The target is Aec77: MKVTRTDLHRCYSPISFTVIRTTTLTGIRCSTAHITETDNAWLYSLSHQTSDFGESEWIHFTGSGYLLRTDAWSYPVLRLKRLGLSKMFRRLVVTLIRRYGVSLIHLDASAECLPGLPTFNW

The starting nanobody, numbered sequentially along its chain, is: EVQLVESGGGLVQPGRSLTLSCAASGFTISDYVMGWYRQAPGKQRELVAAIGSEGAGYADSVKGRFTISRDNAKNSIYLQMNSLRPEDTALYYCAALIARRFRRYWGQGTQVTVSS

Predicted structure:
């Protein structure tokens, strides 16, 4: 693979993505190409904070992306808005929850892009 | 050499305004997400405003009061802080996010103190 502006995100092989169910969580893995660079800045900042104010840890930085728990809140869209995440990001989260029935979202720079969802060049 | 130099901090009374500036050198700010962080005593550094090619975003605590902007010709970003409160007292840092590597660079910070 040649180095380009899109080398961080490789959107290929859309047929091979999976939804994973466990005894506690149902999750999906997809590319960080589905978020804007500005929302990535917010997620990065939030993932490096402690959860001193009473909630279970909802975001974890993985080195190449994030693990997001959306079942930690009664009102995830409102919470994400208050945290500074864009309307575009909030739509992505709602779409993943509704379309795939998941409460854990694994965003990863090397993960596949999901069909029918916007991507951003960064 | 990458440098971010903040200026414009100071002591101001509650309800007043202040403009912070950050001059960048060694890279072109329009290629990156730029942001303002703050760190109050005893607290962790938090992102309060960020600006990228798709626009600007704000923490809820400053939305409507703070405005981030950039001037690509001067390779600089600014933070306009209106209706300042004592809770805004902090060391304010300019930052550049290198999203492809999940890294941030920041300057030395500029102190903002909001007190009677």
């Amino acid at each position: 693979m040649k180095v380009t502006r899109t080398d961080l995100h490789r959107c290929y092989s859309p047929i091979s993505f999976t939804v994973i169910r466990t005894t506690t969580l149902t999750g999906i893995r997809c590319s960080t190409a589905h978020i804007t660079e500005t929302d990535n800045a917010w997620l990065y900042s939030l993932s490096h904070q402690t959860s001193d104010f009473g909630e279970s840890e909802w975001i974890h930085f993985t080195g190449s992306g994030y693990l997001l728990r959306t079942d930690a809140w009664s009102y995830p869209v409102l919470r994400l808005k208050r945290l500074g995440l864009s309307k575009m990001f909030r739509r992505l989260v709602v779409t993943l929850i509704r379309r795939y029935g998941v409460s854990l979202i694994h965003l990863d720079a090397s993960a596949e892009c999901l069909p029918g969802l916007p991507t951003f060049n960064w | 050499e990458v440098q971010l130099v903040e200026s414009g901090g100071g002591l101001v009374q509650p309800g007043r305004s202040l403009t912070l500036s950050c001059a960048a050198s060694g890279f072109t700010i329009s290629d990156y997400v730029m942001g303002w962080y703050r760190q109050a005593p005893g607290k962790q550094r938090e992102l309060v405003a960020a600006i990228g090619s798709e626009g600007a975003g704000y923490a809820d605590s400053v939305k409507g009061r703070f405005t981030i902007s950039r001037d690509n010709a001067k390779n600089s970003i600014y933070l306009q802080m209106n209706s300042l409160r004592p809770e805004d007292t902090a060391l304010y840092y300019c930052a550049a996010l290198i999203a492809r590597r999940f890294r941030r660079y920041w300057g030395q910070g500029t102190q903002v103190t909001v007190s009677s």

All structures and outcomes here are computed predictions, and none has been verified by measurement.

## Variant 1: R100W

Can I order R100W, in the binder's CDR3, without worrying about losing binding?

No, predicted binding drops relative to the reference, meaning the best design so far, here the starting nanobody. R100 rests against target W122, whereas tryptophan only grazes target E37 and W122. The larger ring seems to fit less well.

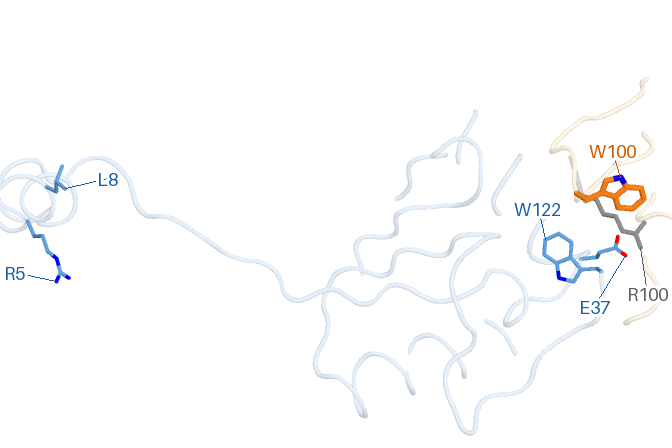
R100W near target E37 and W122, with the old side chain gray, the new one orange and target residues blue. The close-ups each come from a single predicted structure, whose polar contacts are dashed; some don't hold up in repeat predictions, and the text doesn't count them.

## Variant 2: L97G

Imagine a binder that differs from the reference only by L97G in CDR3. How would its affinity compare?

Its predicted affinity is far lower. L97 contacts A41 in a target helix, and with glycine the binder cannot be placed reliably. Losing the side chain probably removes hydrophobic packing and loosens the loop.

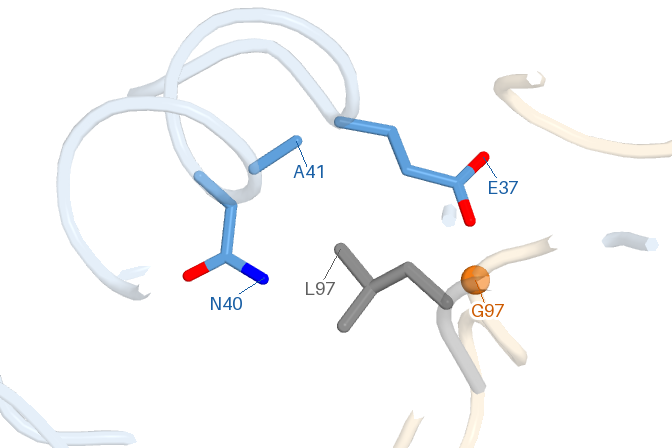
L97G beside target E37, N40 and A41.

## Variant 3: R100H

Should I expect R100H to leave binding intact, or change it?

Expect a change for the worse. Histidine only brushes target W122, suggesting that a long, flexible side chain reaches this residue better than a ring does.

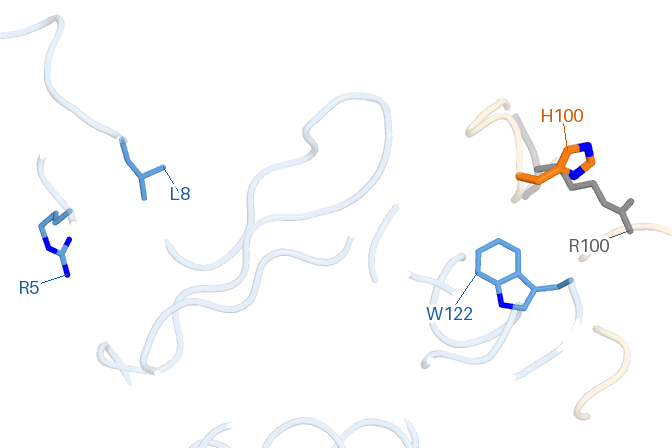
R100H with target R5, L8 and W122.

## Variant 4: V33K and F102T

Do V33K in CDR1 and F102T in CDR3 weaken binding?

Yes, predicted binding falls sharply, and no dependable binding geometry emerges. In the reference, V33 touches target E37, while F102 nestles among target Y44, F61, S64 and Y66 and makes a backbone hydrogen bond to that Y44. Threonine may be too small and polar for this aromatic patch, though lysine could share the blame.

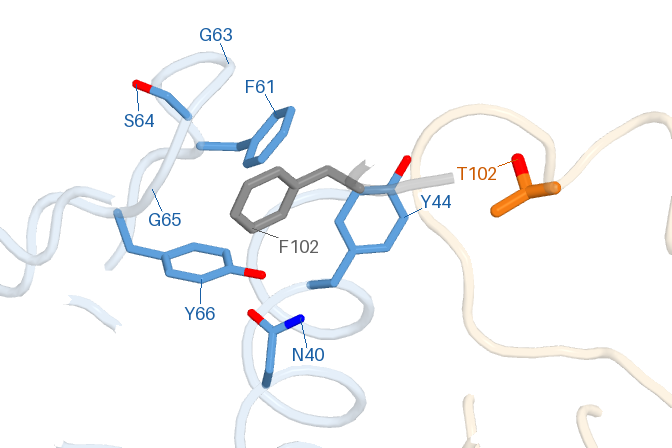
F102T, overlaid on the reference pose, near target Y44, F61 and Y66.

## Variant 5: A59Y and R100Q

Can I order A59Y in CDR2 with R100Q without risking binding?

Yes, predicted binding holds steady, though the reference stays unchanged. Y59 keeps alanine's contact with target W42 and adds target L83, while Q100 still meets target W122. Binder D60 gains a salt bridge to target R82, and binder A99 reaches target N40. The extra contacts bring no clear net benefit.

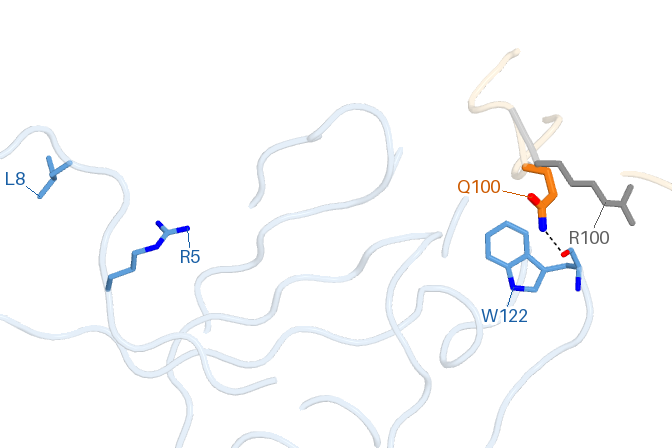
R100Q with target R5, L8 and W122.

## Variant 6: Y58N and F102M

Suppose the only changes are Y58N in CDR2 and F102M. How would affinity compare?

Modelled affinity is much lower, and the binder's placement becomes uncertain. Y58 only skims target W42 and G84, so losing the well-packed F102 ring is the more obvious suspect, but neither substitution is isolated.

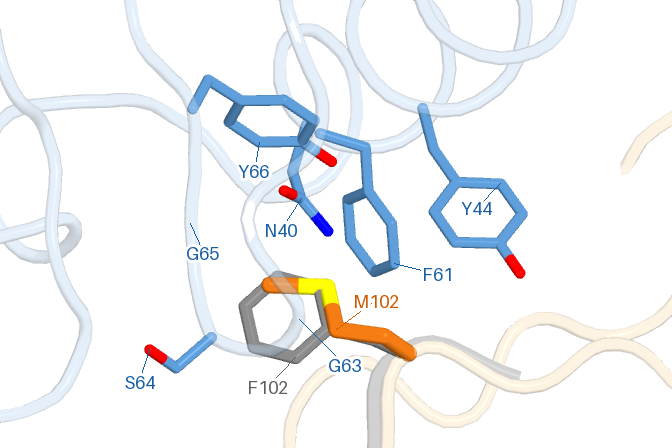
F102M near target Y44, F61 and Y66.

## Variant 7: E54G and F102M

Should I expect E54G in CDR2, paired with F102M, to change binding?

Yes, the prediction worsens. Glycine gives up E54's contact with target T36, although binder S53 gains a hydrogen bond to target E37. M102 keeps phenylalanine's partners and backbone bond. The cost may lie in the lost contact, a looser fit by methionine, or both.

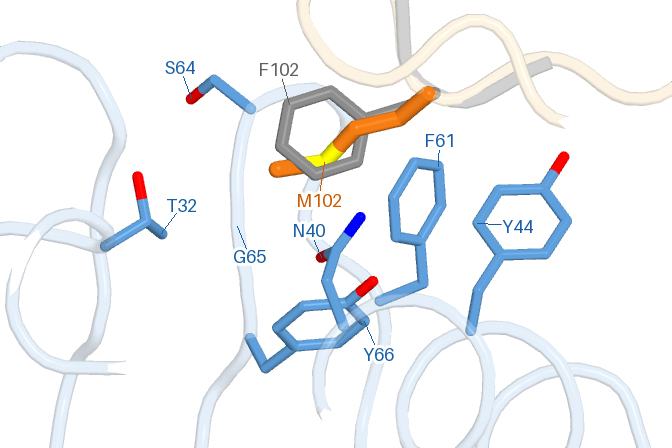
F102M among target Y44, F61, S64 and Y66.

## Variant 8: Y58V

Does Y58V weaken binding?

Yes, it is predicted to. Both side chains only skim target W42 and G84, but binder framework residue Y37 loses contact with target S45, so the effect may be indirect.

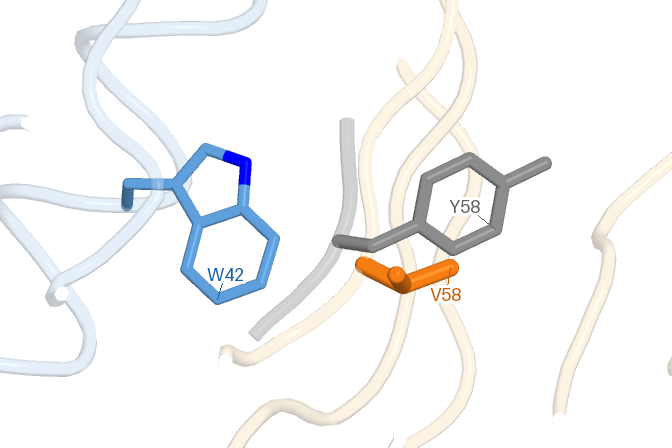
Y58V beside target W42.

## Variant 9: Y32V and R104V

Can I order Y32V in CDR1 with R104V in CDR3 and keep binding?

Yes, binding is expected to improve, and this variant becomes the reference. V32 grazes target E37, where tyrosine has no stable contact. V104 lies against target Y44 as arginine does, and binder F102 adds target G65. These small shifts do not show which substitution helps.

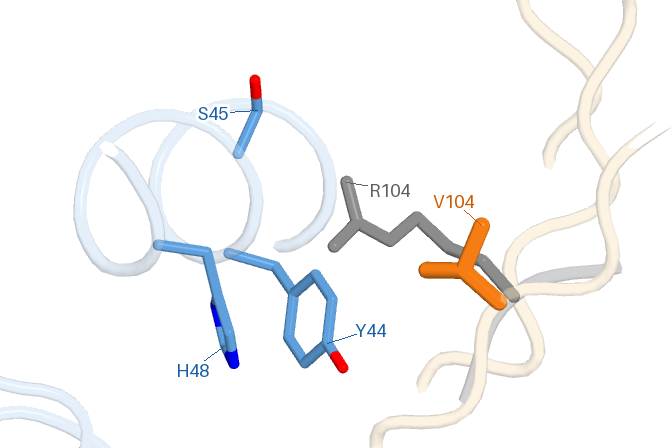
R104V with target Y44, S45 and H48.

## Variant 10: L97F

Picture the new reference with only L97F added. How would its affinity compare?

Predicted affinity is higher, and L97F is carried forward. Leucine meets only target A41, whereas phenylalanine spans target N40, A41 and Y44. Binder V33 also gains target T38. The broad ring probably covers more of the helix face, consistent with the large loss when glycine sits here.

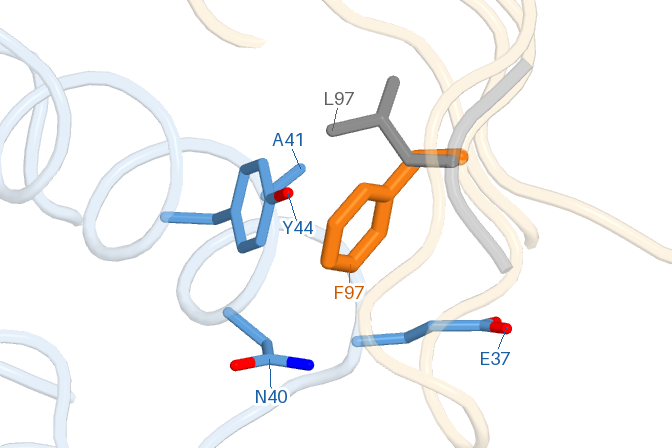
L97F beside target N40, A41 and Y44.

## Variant 11: F102I and V104F

Should I expect F102I with V104F to leave binding intact, or change it?

Expect it to become far worse. Both original residues lean on target Y44, and the variant has no trustworthy placement. A ring at binder position 104 apparently cannot make up for the one removed from 102, and may itself crowd the site.

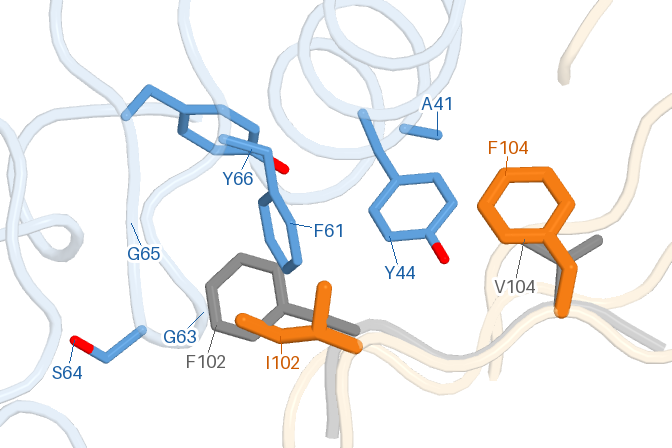
F102I and V104F near target Y44, F61 and Y66.

## Variant 12: V33E and G57A

Do V33E in CDR1 and G57A in CDR2 weaken binding?

Yes, the predicted loss is large, with no reliable bound arrangement. V33 sits against target E37 and T38, so glutamate may bring like charges together. G57 lightly touches target W42, and alanine could also strain the loop there.

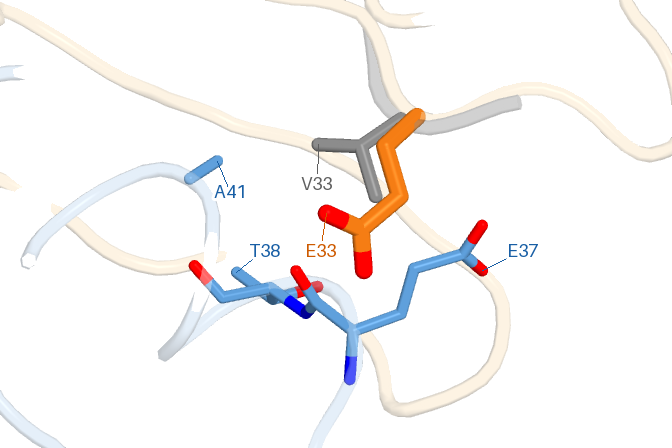
V33E, overlaid on the reference pose, with target E37, T38 and A41.

## Variant 13: V33P and F97L

Can I order V33P with F97L without worrying about binding?

No, computed binding drops steeply. Proline keeps target E37 but loses target T38, leucine retreats to target A41 alone, and binder A99 loses target E37. Undoing the favorable L97F probably explains part of the drop, and proline may distort CDR1.

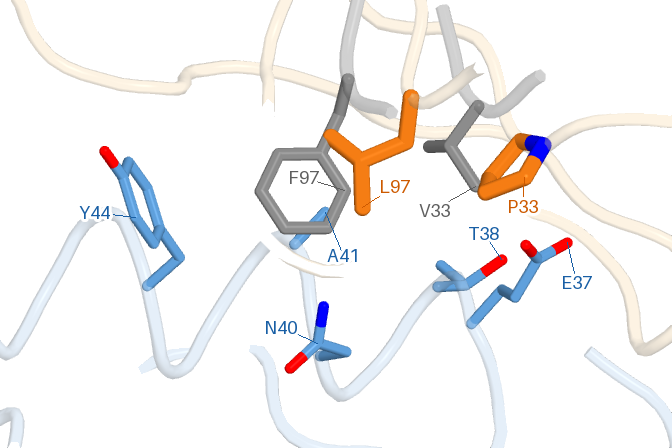
F97L and V33P with target E37, T38, A41 and Y44.

## Variant 14: D31N and F102V

Imagine changing only D31N in CDR1 and F102V. How would affinity compare?

Predicted affinity is far lower. Binder position 31 grazes target E37 either way. V102 retains target Y44 and F61 but loses the backbone hydrogen bond and target S64, G65 and Y66. Binder Q44 also loses target Q49, and binder A99 loses target E37 and W122. Valine looks too short for the patch, though D31N could contribute.

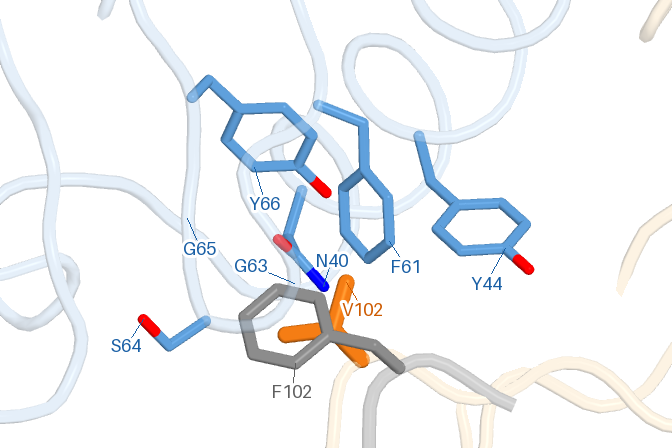
F102V near target Y44, F61, S64 and Y66.

## Variant 15: A99M and V104R

Should I expect A99M and V104R, both in CDR3, to change binding?

Yes, for the better in the prediction, making this the reference. Methionine keeps alanine's contacts with target E37 and W122 and extends to target N40, A41 and Y44. The restored R104 still meets target Y44. Binder V33 gains target A41, while binder Q44 loses a hydrogen bond to target T50. Wider packing may help, but so may the returning arginine.

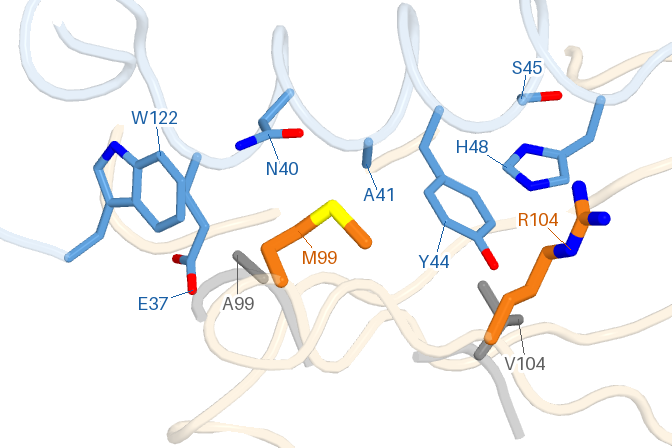
A99M and V104R with target E37, N40, Y44 and W122.

## Variant 16: I98E and M99A

Do I98E and M99A in CDR3 weaken binding?

No, they strengthen predicted binding, and both are kept. Neither residue at binder position 98 holds a lasting target contact. A99 packs less widely than methionine, against target E37 and W122, but makes a backbone hydrogen bond to target N40. Binder S53 gains hydrogen bonds to target E37, and binder F97 picks up target N40 again, while binder Y37 loses a hydrogen bond to target S45. The loops may settle differently, though neither substitution can be credited alone.

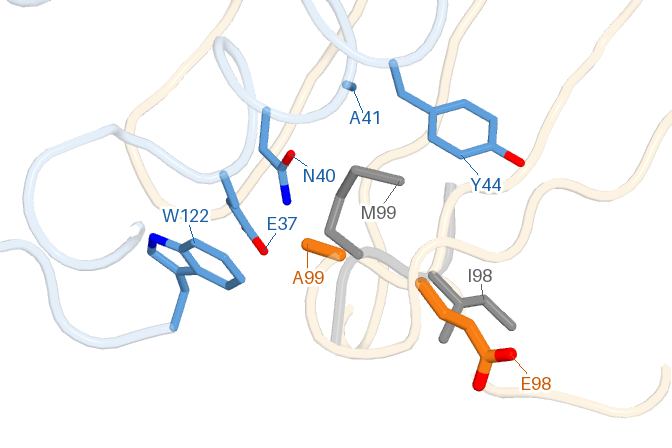
M99A and I98E near target E37, N40 and W122.

## Variant 17: Y58I

Can I order Y58I without losing binding?

Yes, binding is expected to hold steady, and the reference keeps Y58. Tyrosine brushes target W42 and G84, and isoleucine only the former. These contacts do not explain why isoleucine is tolerated here while valine hurts in the starting design.

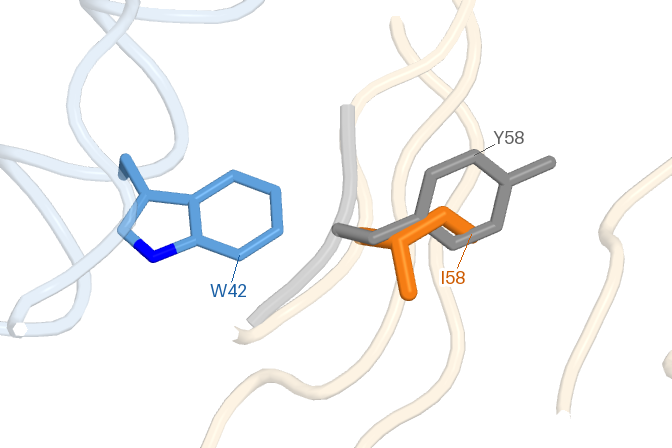
Y58I beside target W42.

## What Aec77 wants from a binder

The best design is variant 16, which carries Y32V, L97F and I98E and is predicted to bind far better than the start: EVQLVESGGGLVQPGRSLTLSCAASGFTISDVVMGWYRQAPGKQRELVAAIGSEGAGYADSVKGRFTISRDNAKNSIYLQMNSLRPEDTALYYCAAFEARRFRRYWGQGTQVTVSS

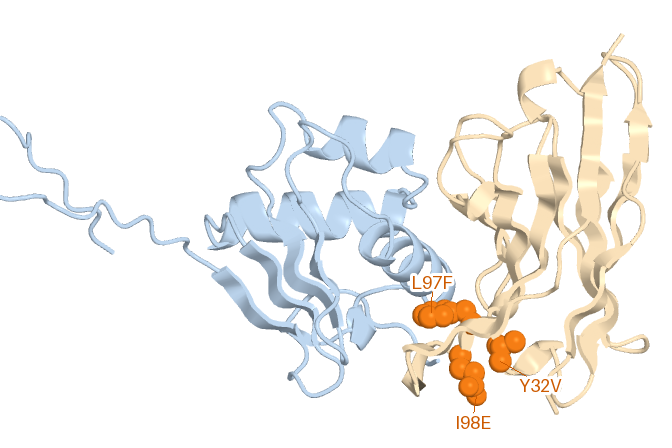
The final complex, with the target pale blue, the binder pale orange and side chains that differ from the start as orange spheres.

The predictions favor two CDR3 phenylalanines around target Y44. F97 covers the helix at target N40 and A41, and F102 fills the patch formed with target F61 and S64 to Y66. The benefit of F97 is shown on its own. Every variant replacing F102 fares worse, but each carries a second substitution.

Around this core, they favor a small hydrophobic V33 against target E37, T38 and A41, and a long, flexible residue such as R100 at target W122. Binder positions 99 and 104 accept more than one side chain. Binder S53 and the A99 backbone supply hydrogen bonds, while framework residues Y37, Q44 and L47 extend the interface over target W42, S45, Q49 and T50.

The predictions argue against shrinking binder position 97 or putting a ring at 100. With less certainty, because those substitutions come in pairs, they also disfavor removing the ring at 102 and placing a charge or proline at 33.